# Variants of a nanobody against a GCN5-related N-acetyltransferase

The target was a GCN5-related N-acetyltransferase from Desulfocurvibacter africanus.

Target sequence: MSAKVACVSTGFSHPHAKALSEPSDSLAARHDLPVDSSASRCLIRSARPEDAEALQAVHTAAVSAVPAHIYPPEILNAWRDSISSLRMSSYMADPGLLFLVARHNGAAVGFGCLEGRLIRAVYVHPGHCRQGFGQALLQALEKTARKNGFKCVFLRASLNAAPFYVRNGYTDLGPGEFDLCADLSMPCRRMAKAV

Starting nanobody, numbered sequentially along its chain: DVQLVESGGGLVQAGGSLRLSCAASGFTFSSYPMYWGRQAPGKGREWVSGIGTSGSYTAYASSVKGRFTISRDNAKNTLYLQMNNLKPEDTALYYCARPKSTDPFSGDDYWGQGTQVTVSS

Predicted starting complex, target first:
Amino acid sequence: MSAKVACVSTGFSHPHAKALSEPSDSLAARHDLPVDSSASRCLIRSARPEDAEALQAVHTAAVSAVPAHIYPPEILNAWRDSISSLRMSSYMADPGLLFLVARHNGAAVGFGCLEGRLIRAVYVHPGHCRQGFGQALLQALEKTARKNGFKCVFLRASLNAAPFYVRNGYTDLGPGEFDLCADLSMPCRRMAKAV
Amino acid sequence: DVQLVESGGGLVQAGGSLRLSCAASGFTFSSYPMYWGRQAPGKGREWVSGIGTSGSYTAYASSVKGRFTISRDNAKNTLYLQMNNLKPEDTALYYCARPKSTDPFSGDDYWGQGTQVTVSS
Repeated sequence: MSAKVACVSTGFSHPHAKALSEPSDSLAARHDLPVDSSASRCLIRSARPEDAEALQAVHTAAVSAVPAHIYPPEILNAWRDSISSLRMSSYMADPGLLFLVARHNGAAVGFGCLEGRLIRAVYVHPGHCRQGFGQALLQALEKTARKNGFKCVFLRASLNAAPFYVRNGYTDLGPGEFDLCADLSMPCRRMAKAV
Repeated sequence: DVQLVESGGGLVQAGGSLRLSCAASGFTFSSYPMYWGRQAPGKGREWVSGIGTSGSYTAYASSVKGRFTISRDNAKNTLYLQMNNLKPEDTALYYCARPKSTDPFSGDDYWGQGTQVTVSS
């Protein structure tokens, strides 16, 4: 069984939001679960243009694992095709964008993207979900935004990913849309967090 | 209508140079980042180089860094690729491209038809 990790949207509306967190009470009887340091430790670094194919593969795998009932097939197909490694390689050089890659055992297992205070992407390969990689990427992006002087971060979460962001302290600000291509948008949730 | 028209390709001996041009029309050229890709016979497309809207940043694939230079002239709506010290492995159809959206995670790209570069050994 694999868990899905968030897709991120573009744009946002003005935030006024309370932080919410979800307790993890199921760990009370399993003391040793948090000590799997090999699964919780990953190398997070800035992505380089040469990483673009690996990041596209992570994106494709993550979208392909989204349950079929969440979006119509035309949206899922367009979402799967919404990035290209060629375009990603060029955007990795843009100083207004920060791309981070999470690596585990020599392989890219996730990536994130930040533009100012907008979290543009958090993706984790479905074979590596629920091992803390999504949270680690998210925290690194939030830390960067805070270091750069921002008090809040914003994102547009895919419907399947919104629970992940709620568990990480994000507040749902209402519906939004993310443009996938000409004449096709996917429904999302606009979300924010104080950092 | 967005149009991208590449030119400047041809046959050149190894070690030689070529300058590719991409004439853009149908959009506000200065508002978009641009990039070059290439496709060798029997292979998939490969990213070559990219450039920001004002030319303030550039990036290169490791295979061409130090030999190729991307530039743009926003007054002439033209993208350039100066290719020096060409090698037989640079033989490919070269395309210029513009993202359809300024959002890095949205949509497809507009592509030109490409210009052939052939490097003889």

Every structure and change in binding described here was computed, not measured.

(1) The first step applied Y57R and S106Y to the starting template. Binder Y57, in CDR2, had rested against target A93, D94 and P95, while S106, in CDR3, had hydrogen-bonded to the backbone of target D179. Predicted binding came out far weaker than for the template. No reliable pose emerged, and neither mutation could be blamed alone.

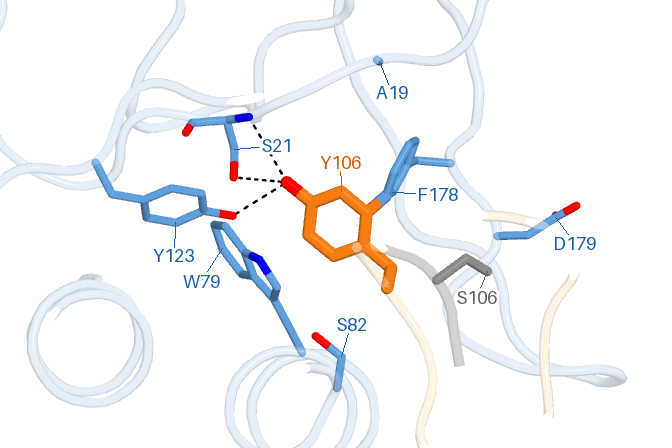
S106Y near target S82, F178 and D179, with the old side chain gray, the new one orange and target residues blue. Dashes in these pictures mark polar contacts in a single prediction; the discussion ignores those that don't recur across predictions.

(2) Y57A was combined with P99A, which replaced a CDR3 proline lying against target R87 and Y91. With both in place, computed binding fell steeply. The binder could not be placed with confidence, perhaps because two methyl groups could not cover the surface that two rings had.

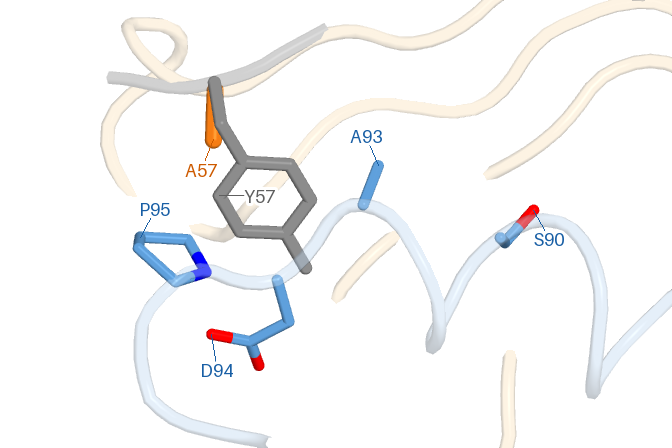
Y57A, overlaid on the template's pose, beside target A93, D94 and P95.

(3) Y57L was paired with D108L, at a CDR3 aspartate that had only grazed target D81 and R87. Modeling suggested that the pair greatly loosened binding. The pose was uncertain, so contacts could not explain the loss.

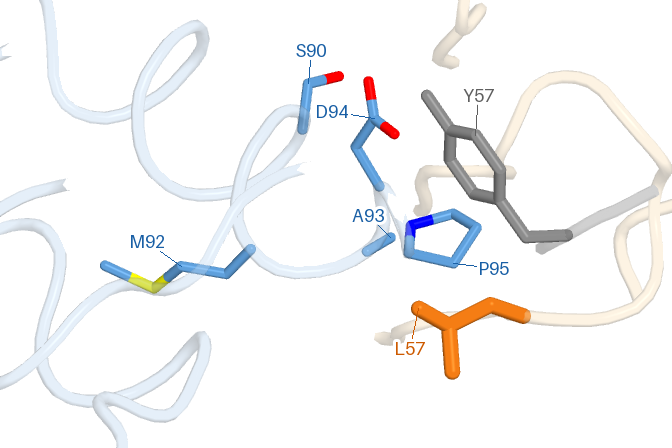
Y57L beside target M92, A93, D94 and P95.

(4) Y57V came with D103G. Binder D103, in CDR3, had formed a salt bridge with target R120 and touched target F178. The variant's predicted grip was far looser than before, with no dependable pose. Glycine could not supply the salt bridge, but that cost was inseparable from the loss of the tyrosine.

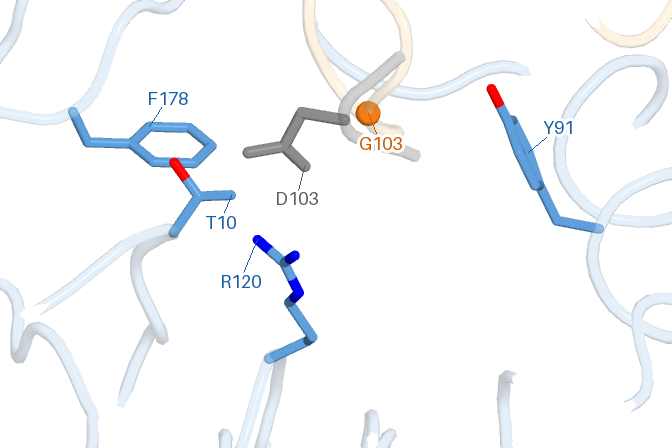
D103G, overlaid on the template's pose, near target R120 and F178.

(5) Y57H alone changed the ring lying against target A93, D94 and P95. The mutant was expected to bind far less avidly than the template. Its placement was unresolved, but the result suggested that a smaller, more polar ring could not stand in for tyrosine's broad face.

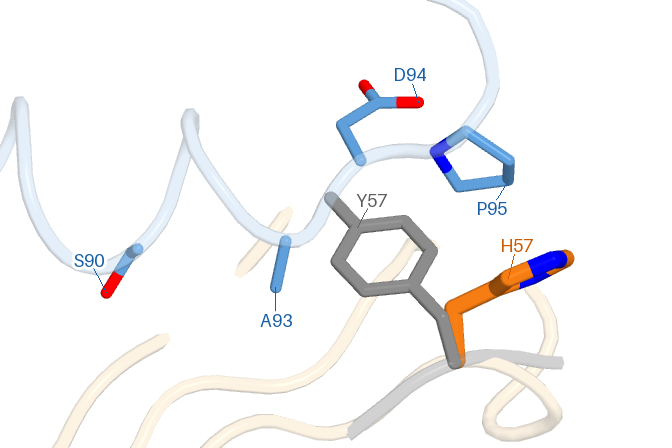
Y57H, overlaid on the template's pose, beside target A93, D94 and P95.

(6) T102K replaced a CDR3 threonine that had just brushed target Y91. The predicted effect on affinity was beneficial, and the variant became the template. The lysine found no lasting partner, but the pose shifted. Binder Y35 gained a hydrogen bond to target S90, and binder Y57 one to the backbone of target S89. In the framework, W47 traded target P49 and S89 for R87, and R45 left target L86. The benefit therefore appeared to be indirect.

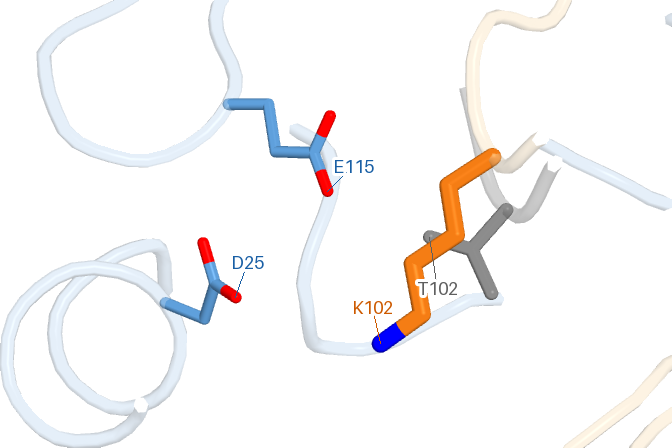
T102K, with the old binder overlaid on the new pose, and target D25 and E115.

(7) Y57N and D103S were made together. In the new template, binder Y57 had touched target P49, S89, S90 and A93, hydrogen-bonding to S89. Binder D103 had salt-bridged target R120 and R156 and touched target F178. Computed binding came out far weaker, without a trustworthy pose. Losing the ring, the charge or both may have been responsible.

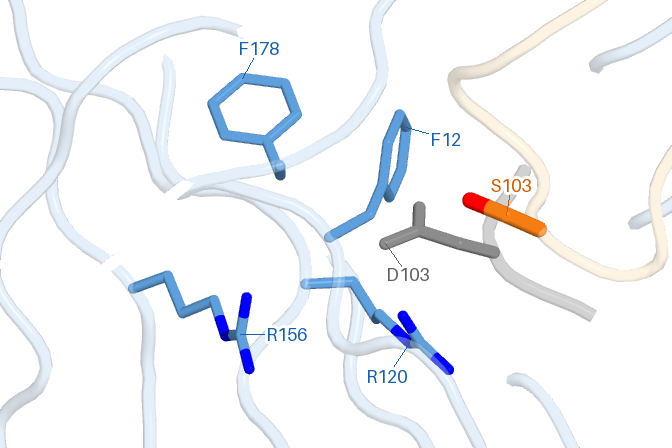
D103S near target R120, R156 and F178.

(8) P104V altered a CDR3 proline nestled against target Y91, L97 and F99. With valine in place, predicted binding fell sharply, and no clear pose remained. Since valine is also nonpolar, proline's compact shape or its restraint of the loop backbone probably mattered.

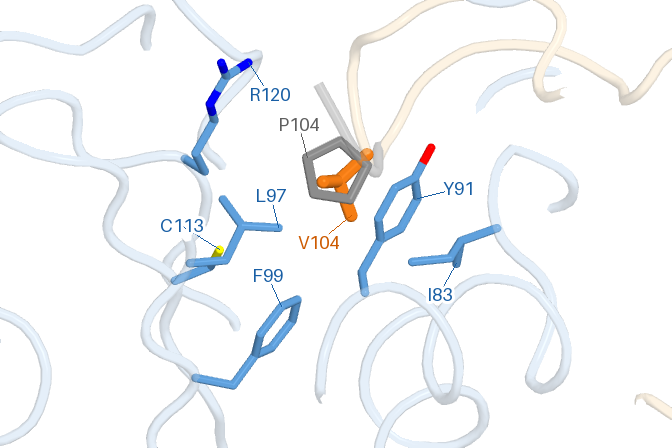
P104V among target Y91, L97 and F99.

(9) S106T added a methyl group to the serine that had bonded to the backbone of target D179. Modeling suggested much looser binding than for the template and gave no firm pose. The hydroxyl was retained, so the added branch may have crowded the site or turned that group away.

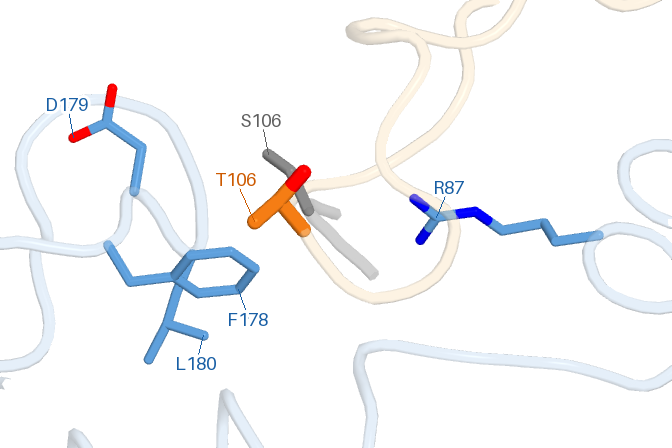
S106T beside target F178, D179 and L180.

(10) K102E reversed the charge of a residue with no stable target contact, while P104L replaced the proline against target Y91, L97 and F99. The variant's computed grip was far looser, and its pose doubtful. Step 8 made the proline's loss a plausible cause, although the charge may also have contributed.

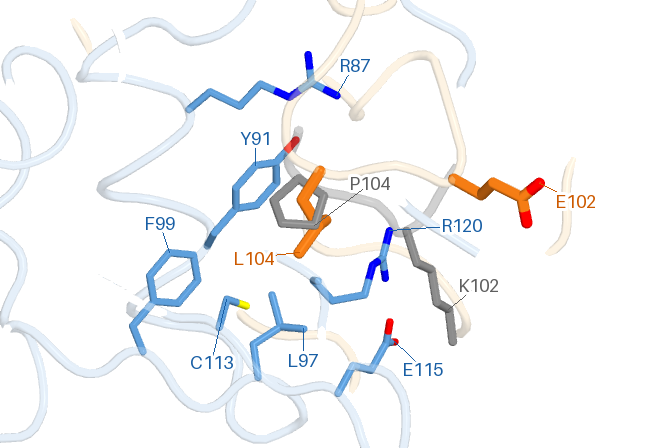
P104L and K102E with target Y91, L97, F99 and E115.

(11) F105V shortened a CDR3 side chain that had sat among target I83, F99, F111, C113, R120 and A121, its backbone hydrogen-bonded to target S82. The mutant was expected to bind far less avidly and could not be reliably positioned. Valine was probably too small to fill this largely nonpolar pocket.

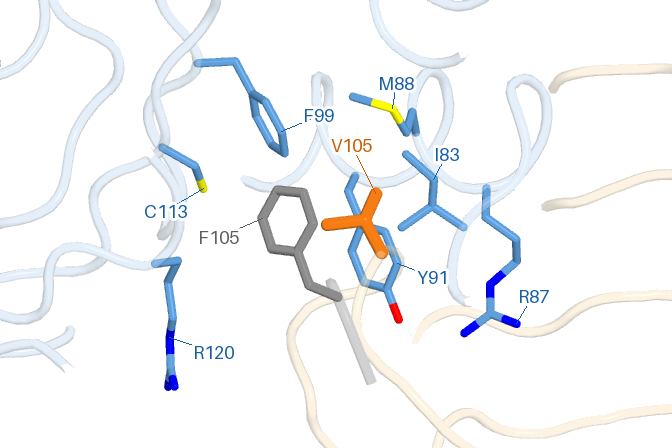
F105V, overlaid on the template's pose, among target I83, F99, C113 and R120.

(12) P33I replaced a CDR1 proline that had leaned on target Y91. The computed effect on affinity was favorable, and the mutation joined T102K in the template. Isoleucine kept that contact while the pose shifted again. Binder W47 left target R87 and recovered target P49, S89 and a hydrogen bond to S90, while the Y35 and Y57 bonds gained in step 6 disappeared. Better nonpolar packing was possible, but the contacts did not settle the cause.

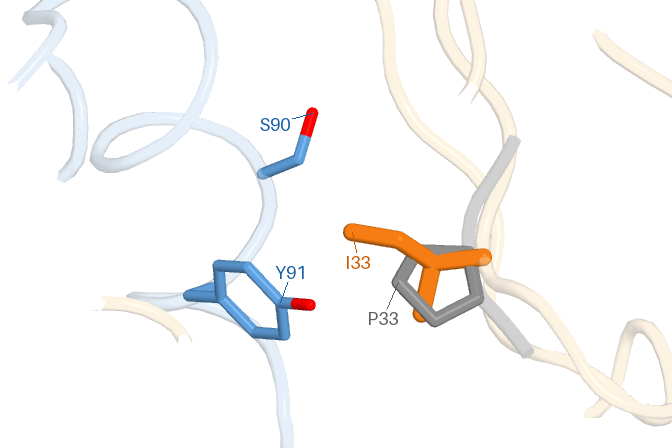
P33I beside target S90 and Y91.

(13) I33L was combined with Y57S. The isoleucine had touched target Y91, and the tyrosine target A93, D94 and P95. Predicted binding came out weaker than for the template. Binder L33 reached both target S90 and Y91, but binder S57 held only target P95. New hydrogen bonds, from the backbones of binder S101 and G107 to target Y91 and R87 respectively, apparently did not repay the lost packing.

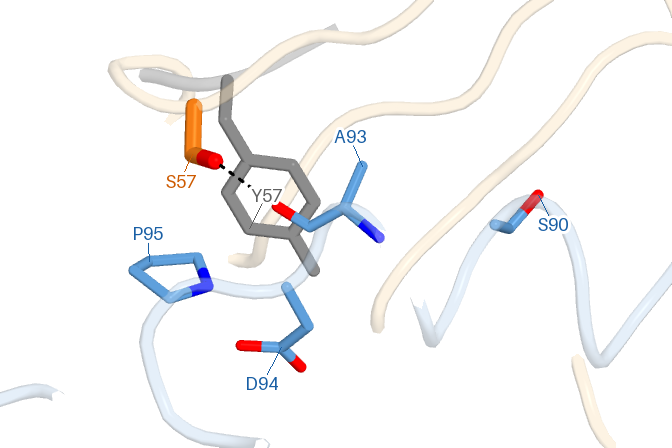
Y57S near target A93, D94 and P95.

(14) Y57S was then made alone, removing the same ring from target A93, D94 and P95. With it in place, computed binding fell steeply. Serine only skimmed target A93 and P95, although binder I33 now reached target S90 and the backbone of binder S101 bonded to target Y91. The missing ring was the likely cause, and the milder loss in step 13 suggested that leucine at binder position 33 had partly compensated.

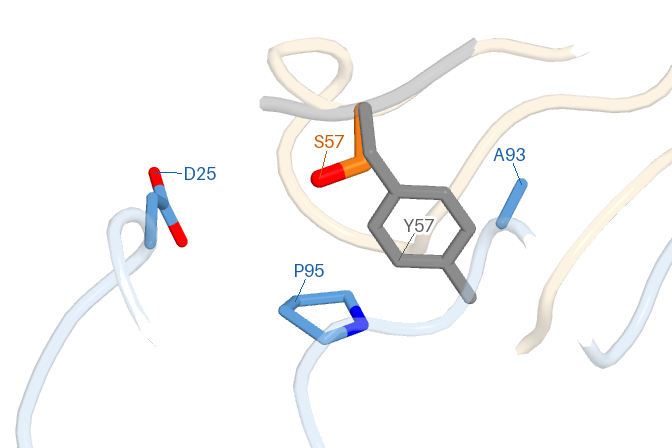
Y57S, with the old binder overlaid on the new pose, near target A93 and P95.

(15) P104Y put an aromatic side chain where proline had met target Y91. Modeling suggested greatly loosened binding and left the pose undetermined. As with valine and leucine, the replacement may have disturbed a loop shape that proline maintained.

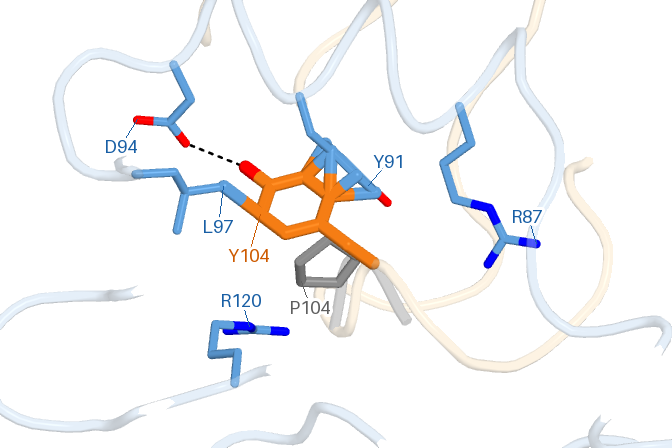
P104Y near target Y91, L97 and R120.

(16) F105H exchanged the ring enclosed by target I83, F99, C113, R120 and A121. The variant's predicted grip was far looser than before, with no convincing pose. Histidine, although aromatic, was probably too small and polar for the pocket.

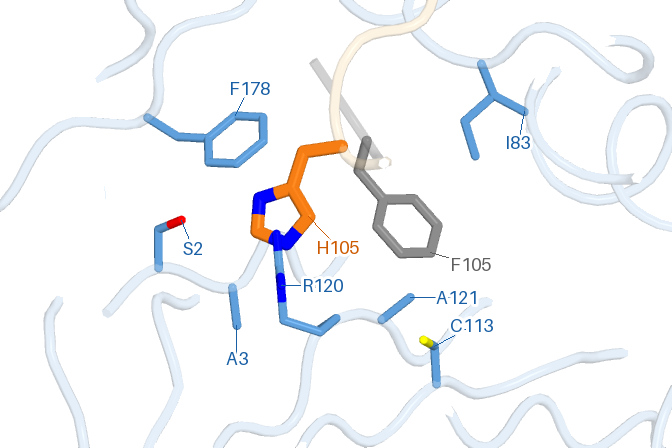
F105H, overlaid on the template's pose, among target I83, C113, R120 and A121.

(17) F105I changed the same pocket residue, and Y35Q replaced a CDR1 tyrosine lying across target L86, R87 and S90. The mutant was expected to bind far less avidly. No secure pose was found, and the loss of either ring could have contributed.

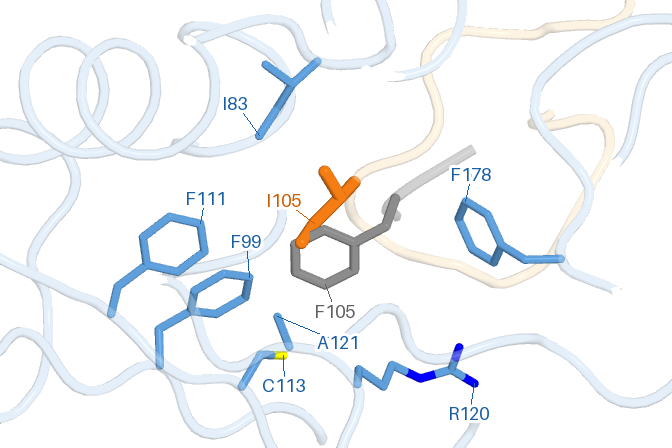
F105I among target I83, F99, F111 and C113.

(18) I33L was paired with S101M. Binder I33 had rested on target Y91, which S101, in CDR3, had scarcely reached. The predicted effect on affinity was beneficial, and both mutations were kept. Leucine spanned target S90 and Y91, while methionine met target C181. Both plausibly added close packing, but neither was tested alone on this template.

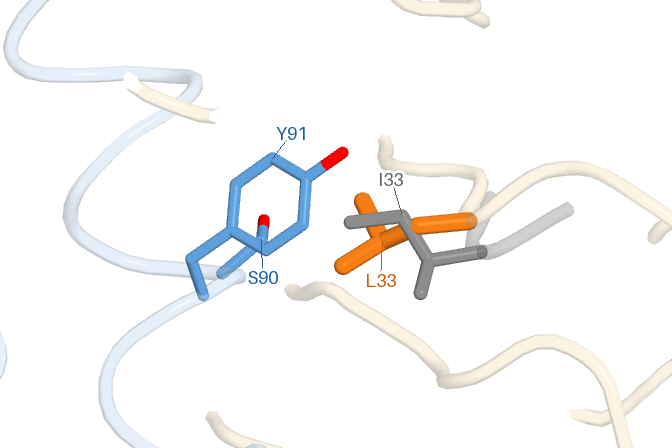
I33L beside target S90 and Y91.

The best design overall came from step 18. It differed from the start by P33L, S101M and T102K and was predicted to bind far more strongly, with a confidently modeled interface.

Final sequence: DVQLVESGGGLVQAGGSLRLSCAASGFTFSSYLMYWGRQAPGKGREWVSGIGTSGSYTAYASSVKGRFTISRDNAKNTLYLQMNNLKPEDTALYYCARPKMKDPFSGDDYWGQGTQVTVSS

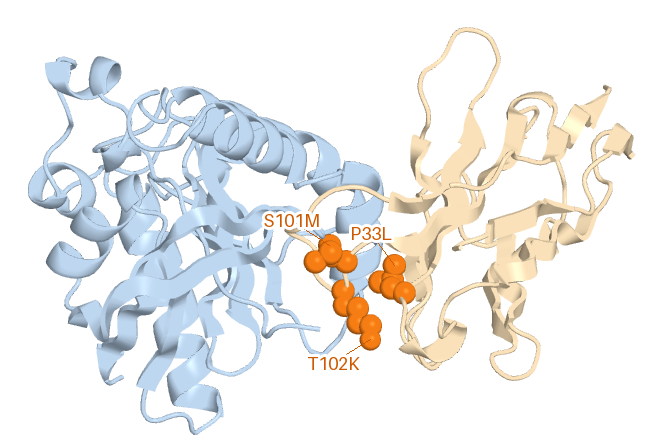
The final complex, with the target pale blue, the binder pale orange and side chains that differ from the start as orange spheres.

The predictions favored a binder that kept four residues, each costly to replace on its own. F105 supplied a large nonpolar ring for the pocket around target I83, F99 and C113, and Y57 a broad ring against target A93 to P95. P104 provided a compact, rigid residue beside target Y91, and S106 a small, unbranched hydrogen-bonding side chain for the backbone of target D179.

Around these, the favored design placed binder L33 against target S90 and Y91 and binder M101 against target C181, with lysine at binder position 102 despite its lack of a steady contact. Binder Y35, W47 and W111 covered the target helix around L86, while binder D103 and D109 paired with target R120 and R87, although no step isolated their contributions. The predictions argued against shrinking either aromatic anchor, exchanging it for histidine, replacing binder P104, or enlarging binder S106 by even a methyl group.